The target was a glutaredoxin-like protein from Candida, possibly a single domain of it, with this sequence: MQESSSDNMISMLTLKTITRGICNQARFKSTVSLKFFTKANCMLCTNANEILQQAISSPTVDQINLDLTKIDIMDPKNKEWFDKYCYDAPVLHIESPQDKVLKKHMHYFDKKQLVKDFQELESRNEST

The site lay along a beta strand and the helix beside it. The starting binder was a nanobody, numbered here sequentially along its chain: QVQLVESGGGSVQAGGSLRLSCVASGDFPSLKLLGWFRQAPGKEREGVAALRKREGDTYYADSVKGRFTVSLDNAKNTVYLQMNSLKPEDTALYYCAADKVFSSRALYPINYDYWGQGTQVTVSA

The predicted pose of the binder on its target:
């Protein structure tokens, strides 16, 4: 599957237009990568996704560059994740850009803690 | 809280063009990712095109690259899929989808929480 490597120029032009009348913002920010391990027919997973969406929609998080990938552990292509998390879903990884797991949340999510974690990891990634 | 309604499907001969529209109602400002998916009978739903709403990044399946264009009219809360040079293989039920969270894996259906009911596109030889 082809990655979207051609979109950087459009994003830079869009940012120039937006910043003219608003507070100074960094043009390039580190991405906070999220992986959400989930399965169908799982009430805890549905509840956790709702809390995750609320945390991501918080105004204090809106400026953070988040990249969320949902992984269905019941999909045969995801056997490695099924083997690891079949008794623990839902699971959320908060990862570095190099795919290193920095934080892990399991079973029951807390909105305030998620928001704190997103902000803390953005601060570390935006040194200077 | 977000509802998506597709239109513009129909029948067309190979080589023809169609433009699909998807009108979003409700909490459109919260959406960050907008996409088009399709499903032919007996096949899995597959991603066709997607757009990152604020940043403008676009994503296309290899099978439609150069022929299909996704675009957005923010004033009308409407996402478009312009389909040119249509082939019989493009015959499918086309769905509009959206999500409040960005994913760089924008062509995977699991990353979308909001779905329309679909509009049929039929391309005859």
């Amino acid at each position: 599957m082809q990655e979207s490597s051609s979109d950087n120029m459009i994003s830079m032009l869009t940012l120039k237009t937006i910043t003219r009348g608003i507070c100074n913002q960094a043009r390039f920010k580190s991405t906070v990568s999220l992986k959400f391990f989930t399965k169908a027919n799982c009430m805890l997973c549905t509840n956790a996704n709702e809390i995750l969406q609320q945390a991501i929609s918080s105004p204090t998080v809106d400026q953070i560059n988040l990249d969320l990938t949902k992984i269905d552990i019941m999909d045969p292509k995801n056997k490695e994740w099924f083997d690891k998390y079949c008794y623990d879903a839902p699971v959320l990884h908060i990862e570095s850009p190099q795919d290193k797991v920095l934080k892990k949340h399991m079973h029951y999510f807390d909105k305030k803690q998620l928001v704190k974690d997103f902000q803390e990891l953005e601060s570390r990634n935006e040194s200077t | 809280q977000v509802q998506l309604v597709e239109s513009g499907g129909g029948s067309v001969q190979a080589g023809g063009s169609l433009r699909l529209s998807c009108v979003a109602s409700g909490d459109f400002p919260s959406l960050k990712l907008l996409g088009w998916f399709r499903q032919a009978p007996g096949k899995e739903r597959e991603g066709v095109a997607a757009l990152r709403k604020r940043e403008g990044d676009t994503y296309y399946a290899d099978s439609v690259k150069g022929r299909f264009t996704v675009s957005l009219d923010n004033a009308k809360n409407t996402v478009y899929l312009q389909m040119n040079s249509l082939k019989p293989e493009d015959t499918a039920l086309y769905y509009c989808a959206a999500d409040k969270v960005f994913s760089s894996r924008a062509l995977y259906p699991i990353n979308y929480d909001y779905w329309g009911q679909g509009t049929q596109v039929t391309v005859s030889a």

Nothing was measured at the bench, so all structures and outcomes here are computed predictions. In the starting model, the binder's CDR3 followed the target strand from D67 to D72, pairing backbones at L68, and reached the helix at N49 and I56. From CDR1, K32 formed a salt bridge with the target's D62.

The first mutant changed F to H at position 102 and L to A at position 107, both in CDR3, and was predicted to lose affinity. F102 had rested against the target's D67 and made the backbone pairing with L68, whereas L107 had no lasting contact. The mutant could not be placed reliably. Histidine is smaller and more polar and may support that pairing poorly, though L107 could have mattered to the loop's shape.

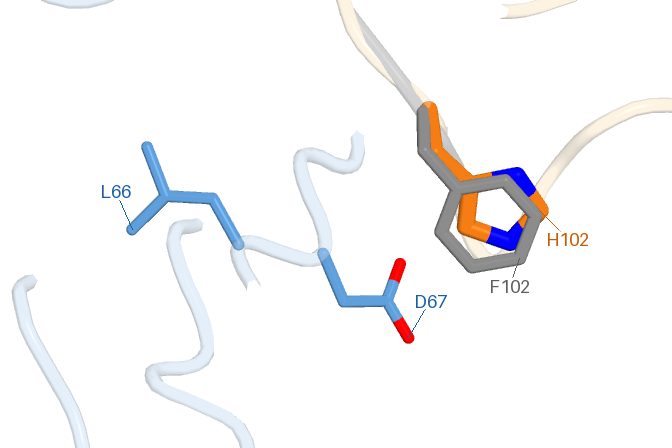
F to H at 102, overlaid on the earlier pose near L66 and D67, with the old side chain gray, the new one orange and target residues blue. In every panel, a dashed line is a polar contact in that particular model; the text follows the consensus of the predictions, so the two can differ.

A binder pairing F to H at position 102 with R to T at position 105 was modelled as binding less well than the starting design. R105 had only grazed the target's T69, and again no dependable pose emerged. The shared histidine was the natural suspect, although it was never tried alone.

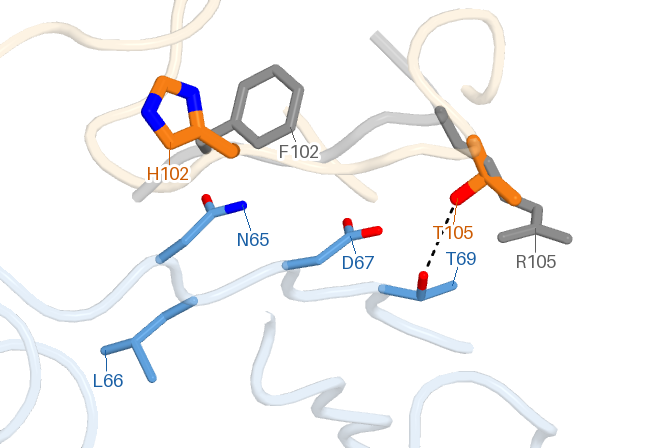
F to H at 102 and R to T at 105, with target residues N65, L66, D67 and T69.

With G to E at position 56 and S to N at position 103, there was reason to expect weaker binding. G56, in CDR2, made no regular contact, but S103 had hydrogen-bonded to the backbone of the target's L68. The mutant's placement was uncertain. Asparagine can also form hydrogen bonds, but may be too long for a spot so near the strand.

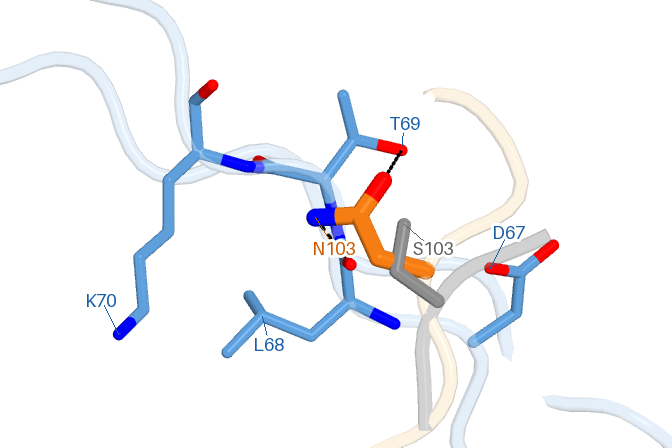
S to N at 103, beside the target strand from D67 to K70.

Incorporating G to W at position 56 and F to Y at position 102 left predicted affinity about the same. W56 stayed clear of the target, while Y102 kept both the packing against D67 and the pairing with L68, suggesting that a six-membered aromatic ring suits this position. The pose moved, and the binder's D113 lost its hydrogen bond to N49. Neither change was kept.

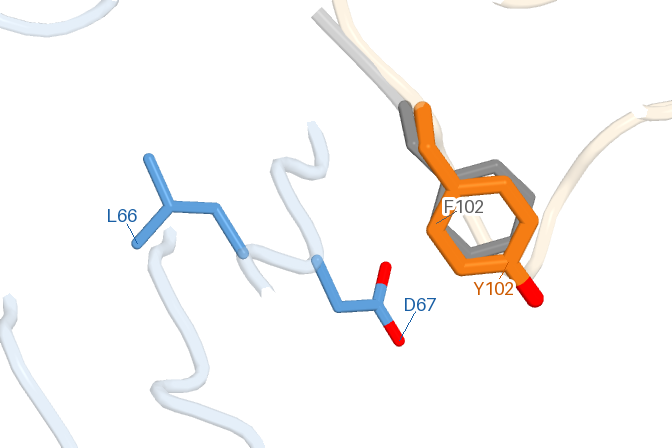
F to Y at 102, beside the target's L66 and D67.

The mutant bearing Y to P at position 59 and I to L at position 110 was predicted to hold the target less well. I110 had lain against the target's K70, I71 and D72, and Y59 had no consistent contact. No clear binding mode remained. Leucine branches differently and may fit that surface poorly, but proline could equally have distorted the binder's backbone around CDR2.

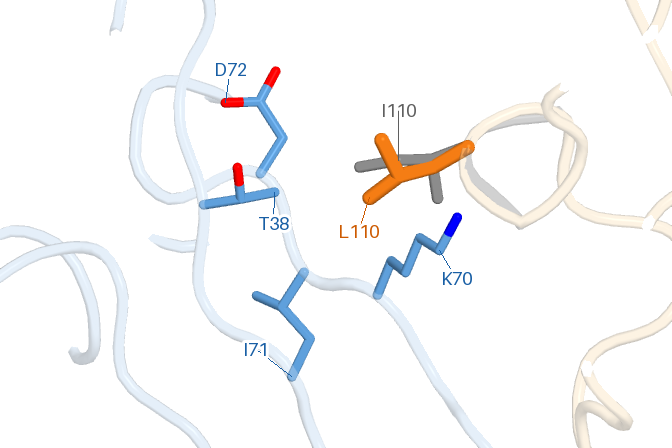
I to L at 110, overlaid on the earlier pose near the target's T38, K70, I71 and D72.

Weaker binding was also expected from E to D at position 55 with S to L at position 103. E55 had been outside the interface, and the mutant found no convincing pose. Leucine has no hydroxyl to offer the backbone of the target's L68 and adds bulk, so it seemed the likelier cause.

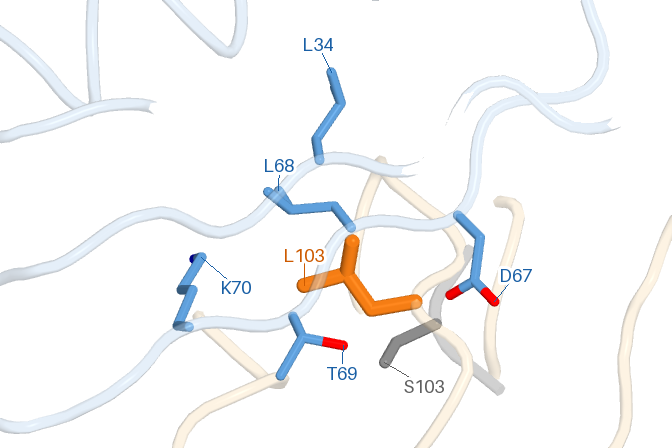
S to L at 103, overlaid on the earlier pose near the target's L34 and D67 to K70.

Changing R to G at position 52 and V to E at position 101 reduced predicted affinity. R52 had hydrogen-bonded to the target's N65, and V101 had nestled against I56 and L68. The complex became uncertain. Placing a carboxylate against hydrophobic side chains is usually costly, although the loss of the arginine may have contributed.

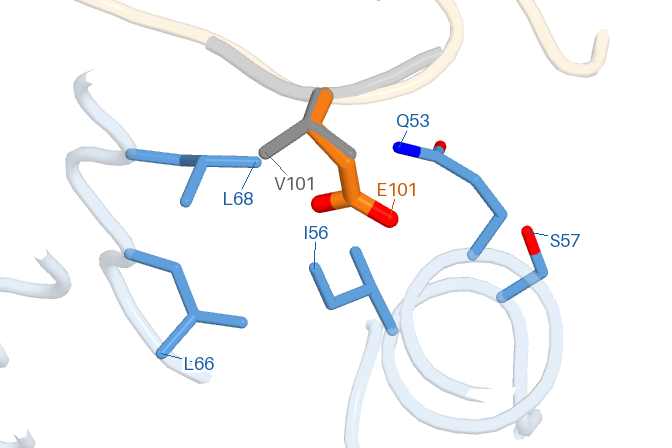
V to E at 101, overlaid on the earlier pose near the target's Q53, I56, S57, L66 and L68.

The binder with D to T at position 57 and A to Y at position 106 was predicted to bind better than the starting design. Neither position touched the target consistently, before or after, so any effect was presumably indirect. Elsewhere, V101 added packing against the target's L66 and K32 gained a hydrogen bond to the backbone of D62, while R52 let go of N65. This became the best design so far.

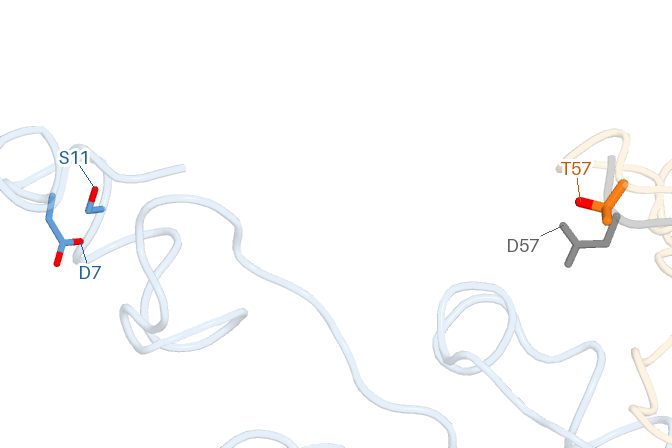
D to T at 57, with the target's D7 and S11.

For I to V at position 110 with D to E at position 113, binding was expected to be neither stronger nor weaker. The shorter valine still met the target's K70 but no longer reached D72. Glutamate preserved the hydrogen bond to N49 and the salt bridge with K70. Both changes may have been neutral, or they may have offset each other, and the pair was not carried forward.

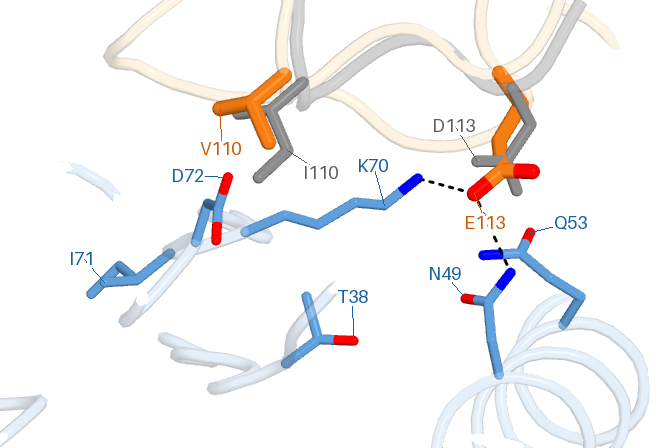
I to V at 110 and D to E at 113, with target residues T38, N49, Q53 and K70 to D72.

Introducing V to I at position 101 and S to N at position 104 cut predicted affinity sharply. V101 had sat against the target's I56, L66 and L68, and S104 had hydrogen-bonded to D67 through both backbone and side chain. The mutant had no trustworthy pose. Each change preserved the general chemistry but added size, suggesting little spare room at one or both positions.

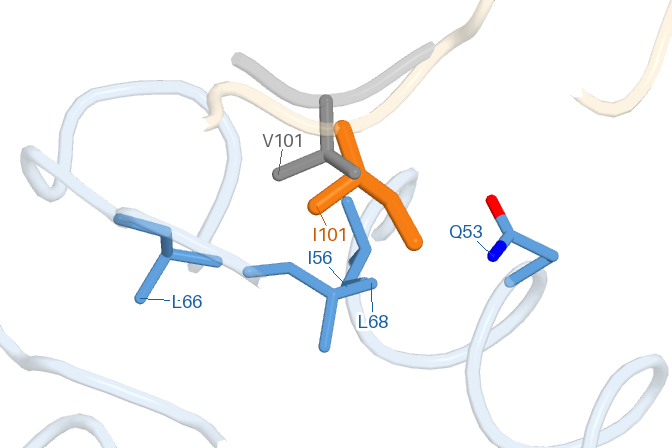
V to I at 101, overlaid on the earlier pose near the target's Q53, I56, L66 and L68.

The mutant carrying D to L at position 99 and R to G at position 105 was modelled as binding far better than the best design so far. D99 had only brushed the target's K70, and L99 made no persistent contact. R105 had been lying against T69, which glycine hardly reached, while F102 regained its packing on D67. These contacts did not explain so large a gain, though CDR3 may have settled more easily against the strand. Both changes were kept.

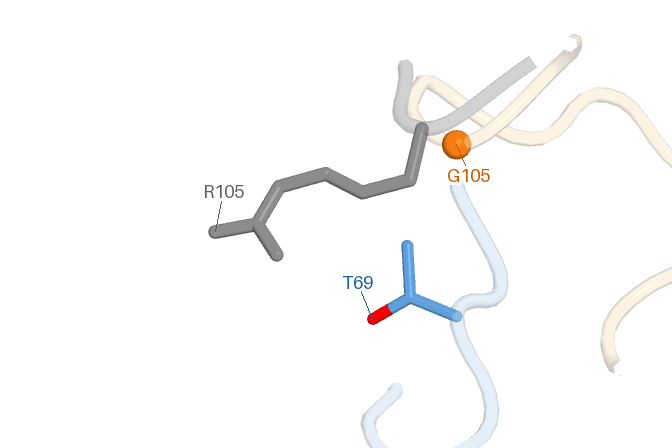
R to G at 105, beside the target's T69.

There was reason to expect much weaker binding from R to K at position 54 with N to L at position 111. R54 had no stable contact, whereas N111 had hydrogen-bonded to the backbone of the target's K70. The mutant could not be positioned with confidence. Leucine resembles asparagine in size but lacks its amide, so the loss of that bond was a plausible cause.

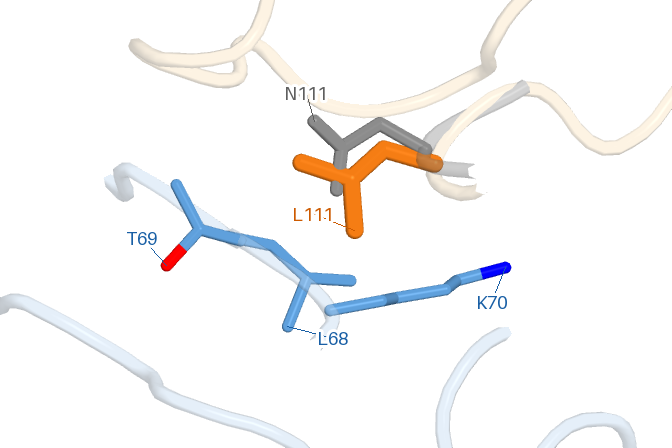
N to L at 111, overlaid on the earlier pose near the target's L68, T69 and K70.

Incorporating S to Y at position 103 and I to Y at position 110 greatly lowered predicted affinity. The serine had bonded to the backbone of the target's L68, and the isoleucine had covered K70 to D72. No reliable arrangement emerged, perhaps because large rings at either spot would hold CDR3 away from the strand.

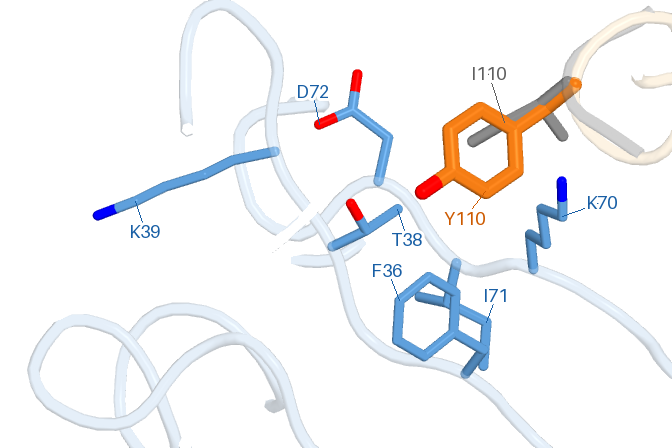
I to Y at 110, overlaid on the earlier pose near the target's F36, T38, K39 and K70 to D72.

A binder with S to N at position 104 and N to Q at position 111 was predicted to bind far less well than the best design so far. The original residues had hydrogen-bonded to the target's D67 and the backbone of K70, respectively, and the new pose was doubtful. Both replacements were polar but longer, which suggested that reach mattered as well as polarity.

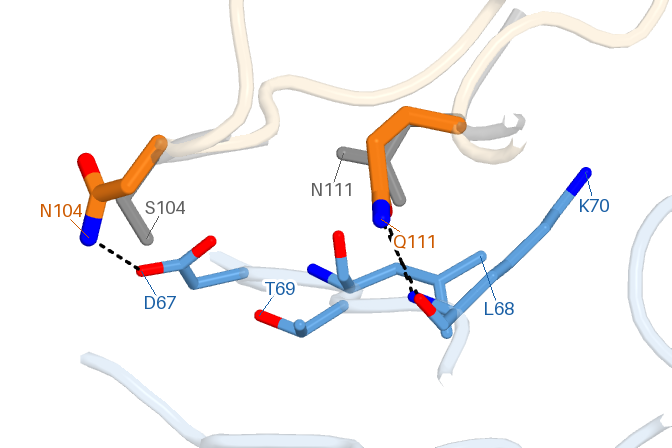
S to N at 104 and N to Q at 111, along the target strand from D67 to K70.

Stronger binding was expected from Y to E at position 108 with D to E at position 113. Y108 had made no regular contact, while E108 just reached the target's K77, where a negative charge might be welcome. E113 retained the salt bridge with K70, the hydrogen bond to N49 and the packing on Q53, but lost the aspartate's hydrogen bond to Q53. The contacts gave no clear reason for the gain. Both changes were carried forward.

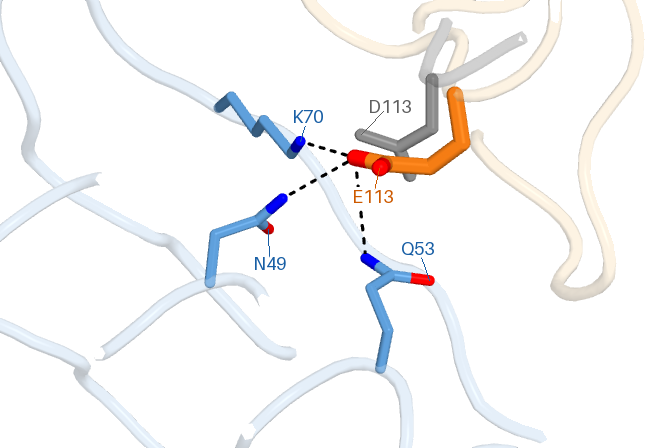
D to E at 113, with the target's N49, Q53 and K70.

Changing S to W at position 103 and E to Y at position 113 brought a steep fall in predicted affinity, and the pose became unreliable. Tryptophan put a bulky ring where serine had bonded to the backbone of the target's L68. Tyrosine removed the charge that had paired with K70, next to N49 and Q53. Either could have been responsible.

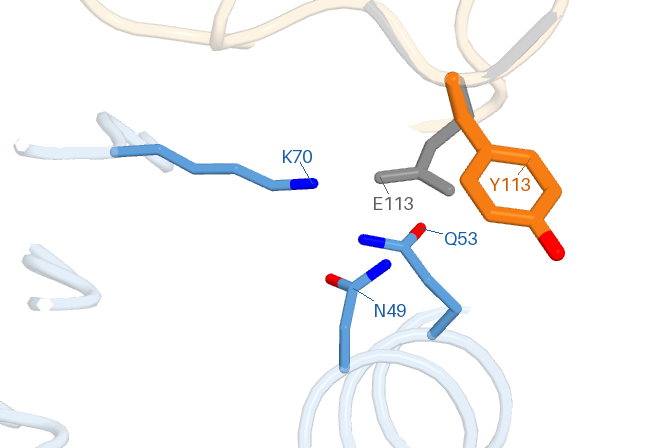
E to Y at 113, overlaid on the earlier pose near the target's N49, Q53 and K70.

The best design overall carried T57, L99, G105, Y106, E108 and E113. Its interface was confidently modelled, and it was predicted to bind far better than the start: QVQLVESGGGSVQAGGSLRLSCVASGDFPSLKLLGWFRQAPGKEREGVAALRKREGTTYYADSVKGRFTVSLDNAKNTVYLQMNSLKPEDTALYYCAALKVFSSGYLEPINYEYWGQGTQVTVSA

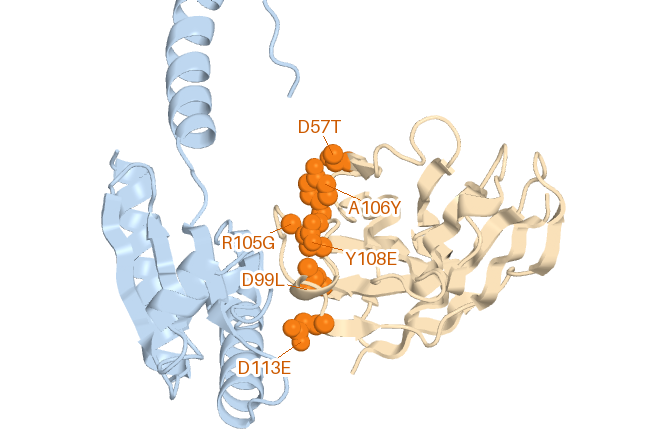
The final complex, with the target pale blue, the binder pale orange and the side chains that differ from the start as orange spheres.

Since the changes came in pairs, the lessons for single positions were inferences. The predictions favored a CDR3 fitted closely to the target strand, with a compact hydrophobic V101 against I56, L66 and L68, and F or Y at 102 pairing with L68. They favored serines at 103 and 104 for the L68 backbone and D67, a beta-branched residue at 110 by K70, and asparagine at 111 for the K70 backbone. An acid at 113 served the target's K70 and N49, while the binder's K32 met D62.

The things to avoid, on these predictions, were larger side chains at 101, 103, 104 and 111, histidine at 102, leucine or tyrosine at 110, and loss of the charge at 113. The predicted gains came with this core's chemistry preserved and with changes at positions that had little or no contact with the target.